# Substitutions in a minibinder against a bacterial clan AA aspartic protease

Target, a bacterial clan AA aspartic protease: MGRIIAQTKITNLSDESKSIRCGLFVDTGAGALILPAAWKEQLGDFLYSEPVELQLANGDVVRGQTCWPAKIEIDGFRPVSNEVIFMGGEDEDDLQEPLLGYVILEQAQAAVDMLGHRLVPVKYIDMK

Starting binder, 73 residues: DIEPGKPVLYRLSPDLYAVVQQLARRRPDLQVNPPDRPARHVEEDGRRYIEFDLYVEASVPEKVLDFLRRLLQ

The site centred on the target's strand residues Y48, W68 and P69, with K71, V80 and S81 nearby and loops supplying L13, S14, L47, P79 and E83. The starting binder met it with two helices. All structures and binding outcomes here came from computational prediction, and none was measured. Each step altered the incumbent, meaning the best design so far, and substituted positions always belong to the binder.

## Step 1: positions 19 and 67

Once V to M at position 19 and F to Y at position 67 were in the sequence, predicted affinity was far lower. Binder V19, on the first helix, had rested against target W68 and P69, and binder F67, on the second, against target L13, S14, L47 and P69. The variant could not be placed reliably. The longer methionine or the added hydroxyl may have crowded this mostly nonpolar surface.

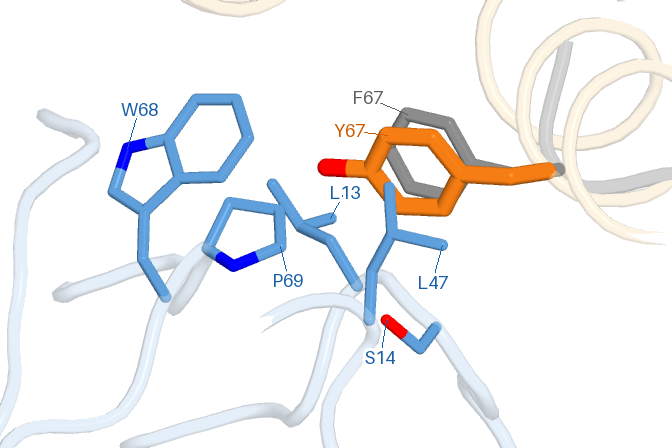
F to Y at position 67 on the earlier pose, with the old side chain gray, the new one orange and target L13, S14, L47, W68 and P69 blue. Each close-up shows one of several predicted models, with close polar atoms joined by dashes; a bond that most other predictions lack is treated as absent in the text.

## Step 2: positions 27 and 67

R to A at position 27 and F to G at position 67 sharply lowered predicted affinity and left the pose uncertain. The binder's loop residue R27 had only grazed target Y48, whereas F67 had covered a broad patch. Glycine removes that ring and tends to destabilize helices, making it the likelier cause.

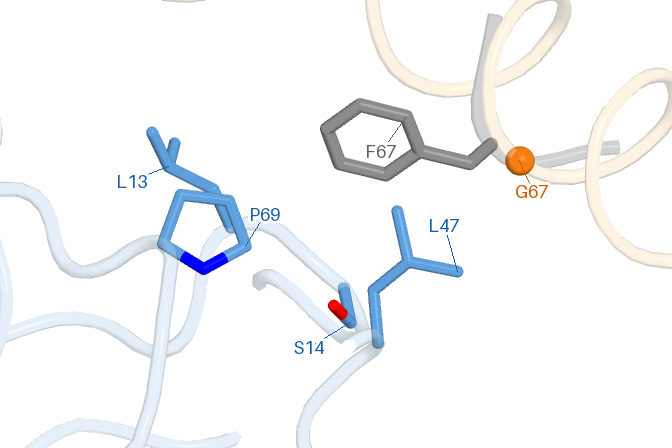
F to G at position 67 on the earlier pose, with target L13, S14, L47 and P69.

## Step 3: position 23

According to the prediction, the variant with L to F at position 23 bound far worse than the incumbent. The leucine, on the first helix, had sat against target Y48 and W68, and no dependable pose emerged with phenylalanine. The space beside those aromatics probably could not take a larger, rigid ring.

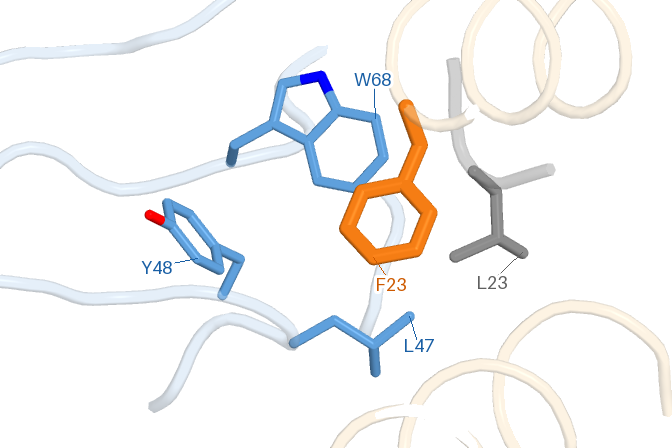
L to F at position 23, with target L47, Y48 and W68.

## Step 4: position 57

With E to K at position 57 in place, predicted affinity was about the same, and the incumbent stayed. Neither side chain made lasting contact from this loop, which may be why the charge reversal was tolerated.

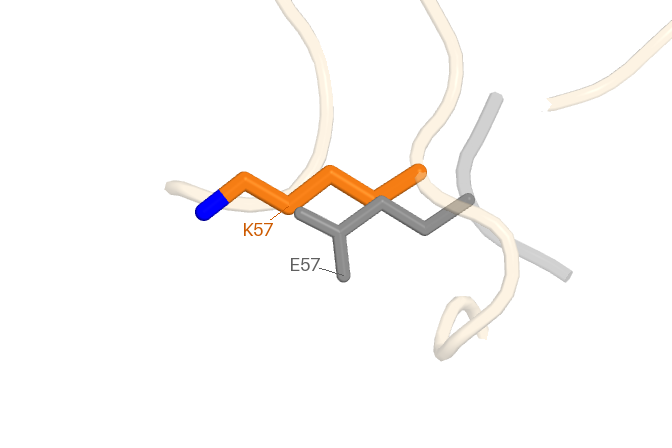
E to K at position 57, with no target residue nearby.

## Step 5: positions 15, 22 and 23

D to N at position 15, Q to M at position 22 and L to F at position 23 lowered predicted affinity. Binder D15 had lain against target P79 and V80, and binder Q22 had made a hydrogen bond to target W68, which methionine is poorly suited to replace. The new pose was unreliable. F23 had been harmful alone, so the effects of the other two remained unclear.

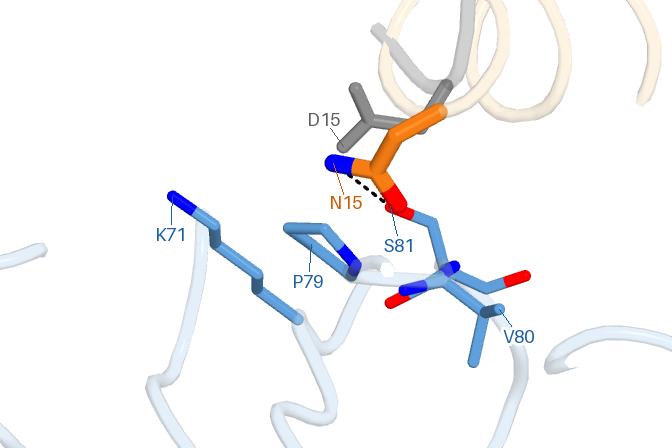
D to N at position 15, with target K71, P79, V80 and S81.

## Step 6: position 15

The variant with D to P at position 15 was predicted to bind about as well as the incumbent and was not kept. Proline stayed against target P79 and V80 and added a backbone hydrogen bond to target S81, while binder F67 lost touch with target L13. The gain and loss may have cancelled.

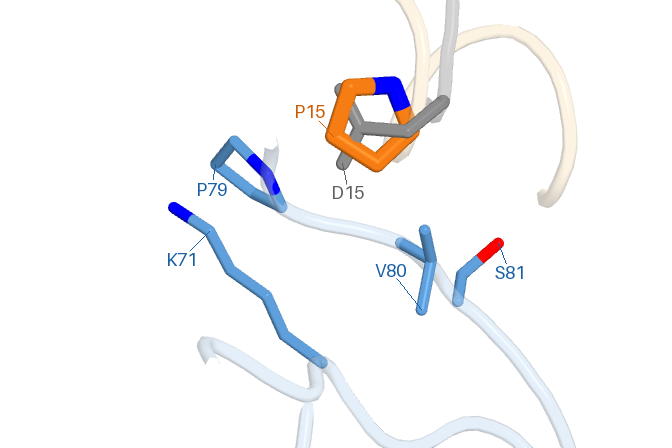
D to P at position 15, with target K71, P79, V80 and S81.

## Step 7: positions 7, 67 and 70

Once P to M at position 7, F to L at position 67 and R to A at position 70 were introduced, expected affinity was far lower, with no trustworthy pose. Position 7 lay in a loop off the interface. Alanine could not reproduce binder R70's hydrogen bond to the target's S14 backbone, and leucine offered less surface than F67. Either loss could have mattered.

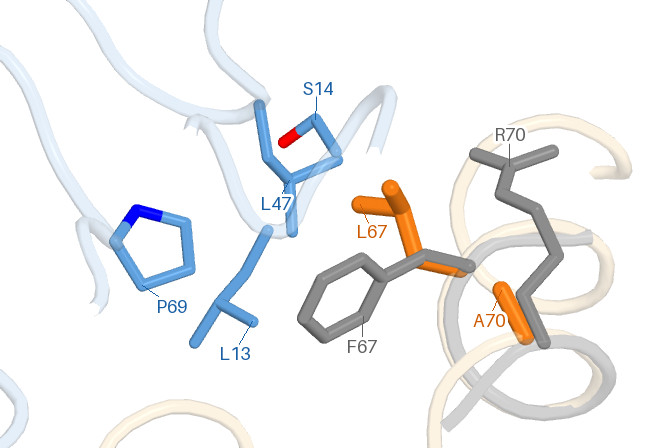
F to L at position 67 and R to A at position 70 on the earlier pose, with target L13, S14, L47 and P69.

## Step 8: positions 51 and 67

E to F at position 51 and F to L at position 67 greatly reduced computed affinity, again leaving the placement uncertain. Position 51, in a strand, had made no lasting target contact. The leucine shared with step 7 suggested that an aliphatic chain could not replace the ring, though it was not tested alone.

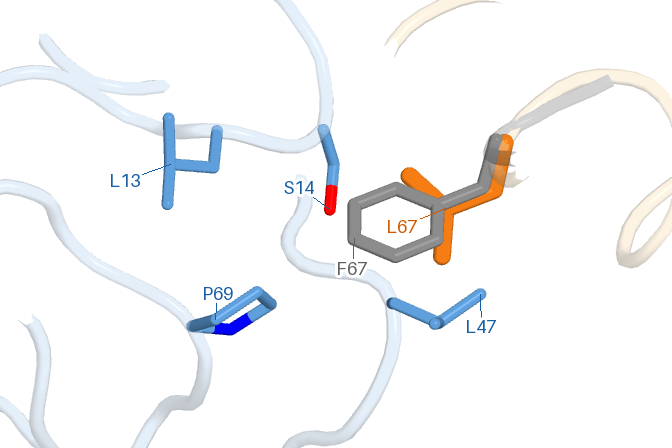
F to L at position 67 on the earlier pose, with target L13, S14, L47 and P69.

## Step 9: position 27

According to the prediction, the variant with R to A at position 27 bound far better, and it became the incumbent. Both side chains only brushed target Y48. Binder Q22 gained a hydrogen bond to the target's S81 backbone, while binder L16 left target L13 and binder V19 left target P69. Removing a long, charged side chain may have let the first helix settle differently, though the contacts hardly explained so large a gain. The result also pointed to glycine as the problem in step 2.

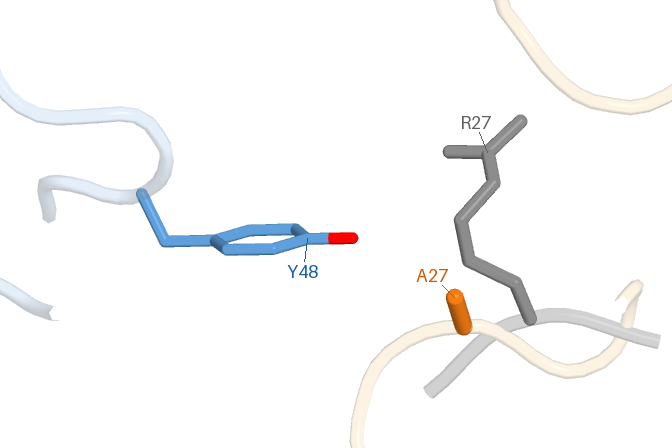
R to A at position 27, with target Y48.

## Step 10: position 19

With V to F at position 19 in the sequence, predicted affinity was lower. Valine had touched target W68, and the ring also reached target L13, P69 and S81. However, binder Q22 lost its bond to the target's S81 backbone and binder F67 lost target L13. The extra bulk seemed to win contacts at its neighbours' expense.

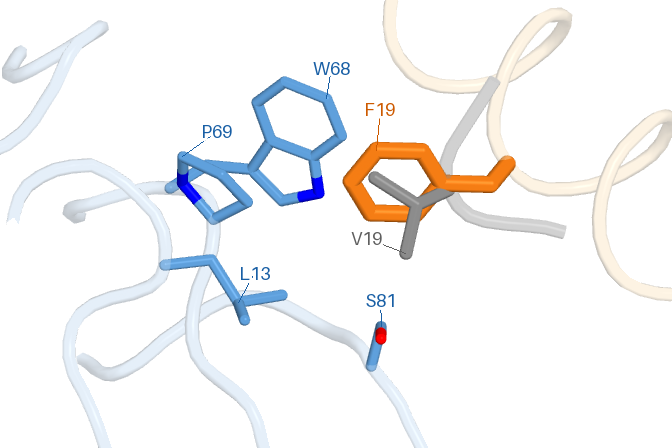
V to F at position 19, with target L13, W68, P69 and S81.

## Step 11: positions 18, 27 and 55

A to I at position 18, A to M at position 27 and Y to R at position 55 sharply lowered modelled affinity. Positions 18 and 55 stayed off the interface, and M27 merely skimmed target Y48. Binder D15 gained contacts with target P79, V80 and S81, but binder R26 lost target W68 and its salt bridge to target E83. Binder Q22's bond to the target's S81 backbone also went. The helix may have shifted, but no single substitution could be blamed.

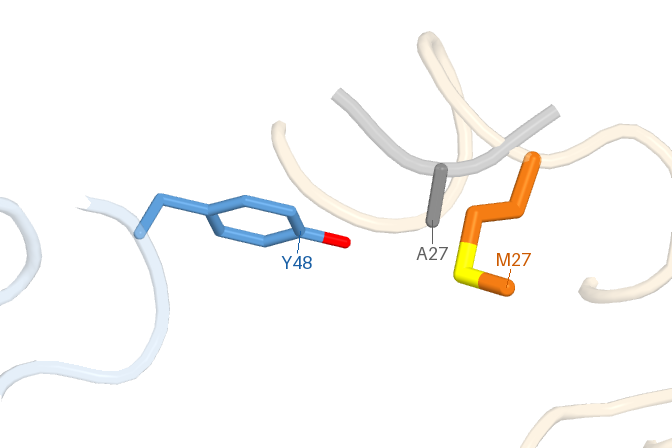
A to M at position 27, with target Y48.

## Step 12: position 35

The variant with P to E at position 35 was predicted to bind much like the incumbent and was not carried forward. This loop position had no persistent target contact before or after.

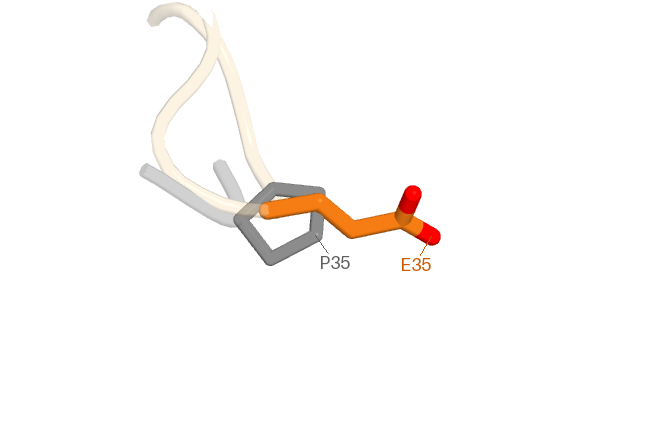
P to E at position 35, with no target residue nearby.

## Step 13: positions 23, 26 and 67

Once L to V at position 23, R to E at position 26 and F to E at position 67 were present, predicted affinity was far lower and the pose unresolved. Valine shortened a side chain that had met target Y48 and W68, E26 put an acid where arginine had paired with target E83, and E67 brought charge to a nonpolar patch. Each was a plausible cause.

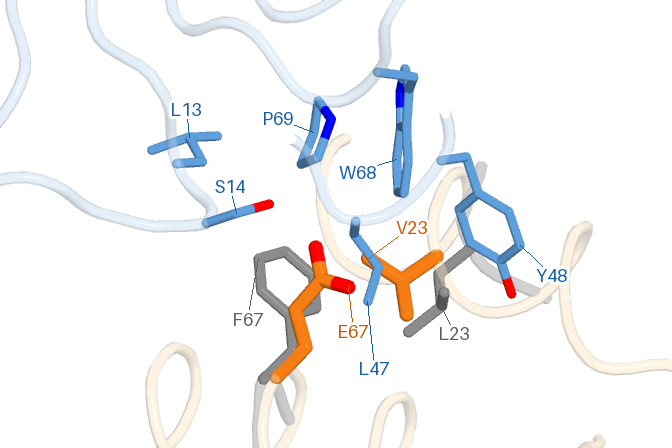
F to E at position 67 and L to V at position 23 on the earlier pose, with target L13, S14, L47, Y48, W68 and P69.

## Step 14: positions 26 and 27

R to D at position 26 and A to R at position 27 greatly lowered expected affinity. Binder R26 had lain along target Y48 and W68 and paired with target E83, and the short, acidic aspartate kept none of this. Binder Q22 lost its hydrogen bonds to target W68 and S81, although binder D15 and V19 gained some packing. The restored R27, again just grazing target Y48, undid step 9, so the aspartate's share of the loss was uncertain.

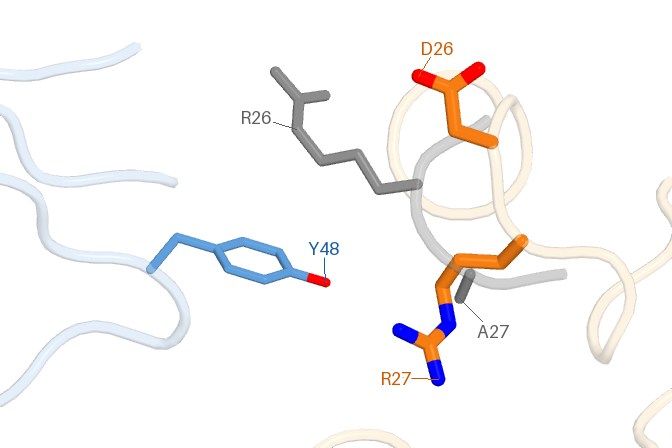
R to D at position 26 and A to R at position 27, with target Y48 and the old binder overlaid on the new pose.

## Step 15: positions 15 and 41

According to the prediction, the variant with D to F at position 15 and H to R at position 41 bound better, and both substitutions were kept. In the incumbent, D15 had scarcely reached target P79, whereas the ring lay against target L13, K71, P79, V80 and S81. Binder Q22 added packing and a hydrogen bond with target S81, and binder F67 reached target W68. Binder R41, in a strand, only brushed target K128. Burial of the ring seemed the likelier explanation, but this step did not separate the two.

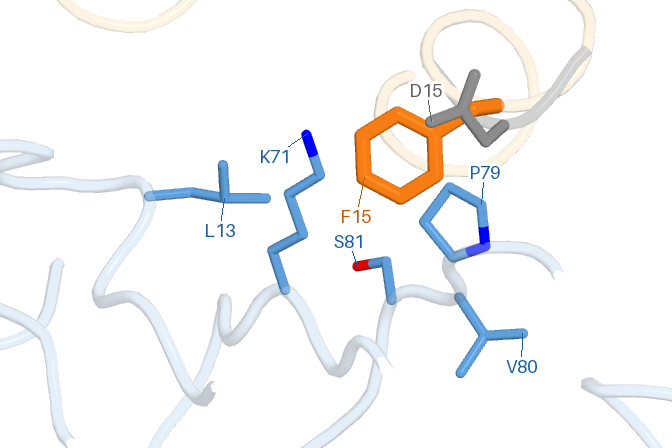
D to F at position 15, with target L13, K71, P79, V80 and S81.

## Step 16: positions 4, 29 and 62

With P to L at position 4, D to E at position 29 and E to P at position 62, predicted affinity was higher, and all three entered the incumbent. The first two lay in loops and the third in the second helix, none in steady contact with the target. Binder K63 lost its hydrogen bond to the target's L47 backbone. The contacts did not explain the gain.

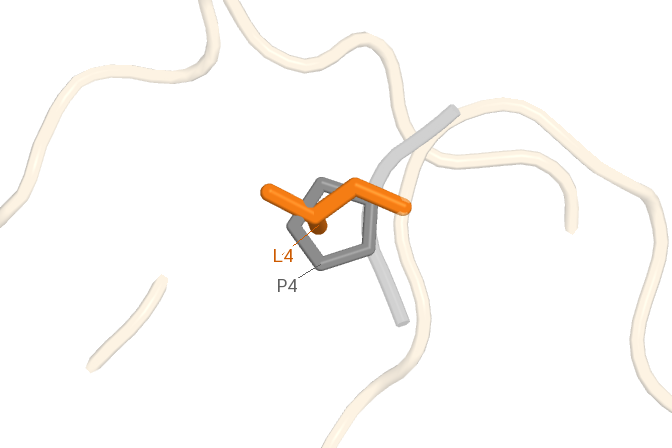
P to L at position 4, with no target residue nearby.

## Step 17: position 67

F to V at position 67 lowered predicted affinity. Valine kept target S14 and L47 but fell short of L13, W68 and P69. Binder K63 also left target L47, and binder R70 lost a hydrogen bond to the target's L13 backbone. This lone substitution suggested that the ring both spanned the patch and held the second helix in place.

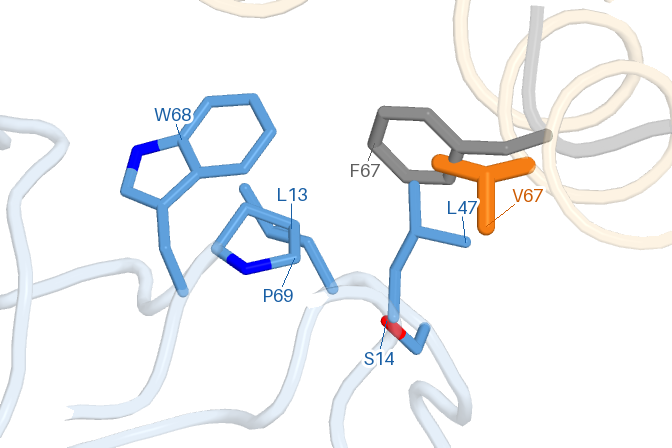
F to V at position 67, with target L13, S14, L47, W68 and P69.

## Step 18: position 15

The variant with F to R at position 15 was predicted to bind far worse than the incumbent. Arginine still met target K71, P79 and V80 and hydrogen-bonded to S81, but it lost target L13 and placed its positive charge beside K71. Binder Q22 and K63 also lost contacts, while binder L23 gained target Y48. Charge repulsion and poorer nonpolar packing probably outweighed the gains.

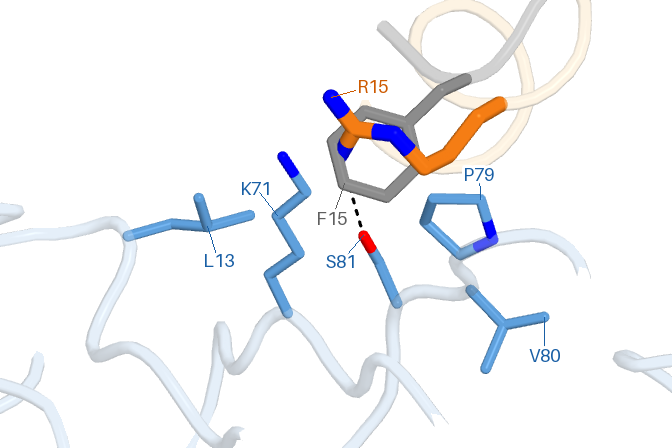
F to R at position 15, with target L13, K71, P79, V80 and S81.

## Step 19: positions 15 and 63

Once F to D at position 15 and K to P at position 63 were in the sequence, computed affinity was far lower. Aspartate retained only a faint contact with target P79, and proline largely gave up the lysine's contact with target L47. Binder Q22 lost a hydrogen bond to target S81, though binder L23 gained target Y48. Losing the ring probably hurt, and proline may also have disturbed the second helix.

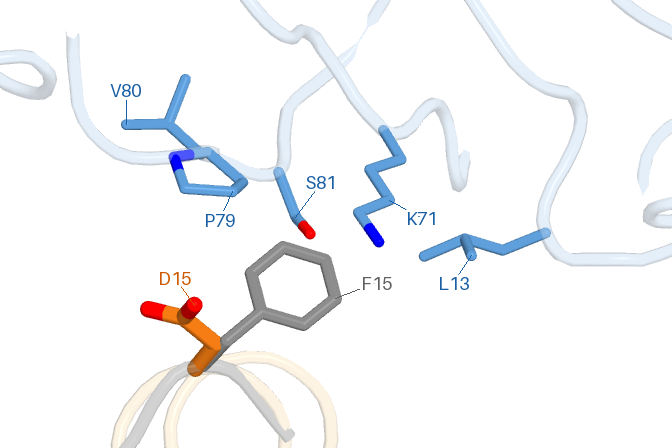
F to D at position 15, with target L13, K71, P79, V80 and S81.

## The resulting design

The best design came from step 16: DIELGKPVLYRLSPFLYAVVQQLARRAPELQVNPPDRPARRVEEDGRRYIEFDLYVEASVPPKVLDFLRRLLQ

It carried L4, F15, A27, E29, R41 and P62. It was predicted to bind far better than the starting binder, with a confidently modelled interface.

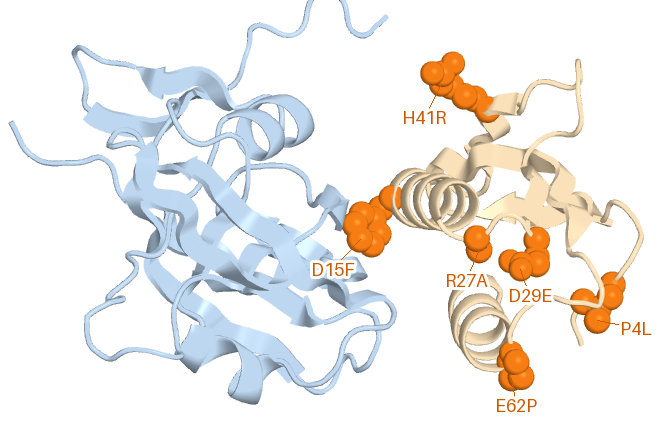
The final complex, with the target pale blue, the binder pale orange and side chains that differ from the start as orange spheres.

## What this target wants from a binder

The predictions favored a phenylalanine on each binder helix: F15 against target L13, K71 and P79 to S81, and F67 across target L13, S14, L47, W68 and P69. Beside target W68, they preferred the binder's aliphatic V19 and L23 to larger rings.

The favored polar side chains had specific partners. Binder Q22 hydrogen-bonded to target W68 and S81, binder R26 paired with target E83 while lying along Y48 and W68, and binder R70 held the target's backbone at L13 and S14. Binder K63 added packing against target L47. None of these four was substituted alone, so their individual value was less certain.

At the rim, alanine was strongly favored over arginine at binder position 27. The predictions argued against positive charge at 15, aromatic bulk at 19 or 23, a smaller side chain at 67 and, more tentatively, an acid at 26.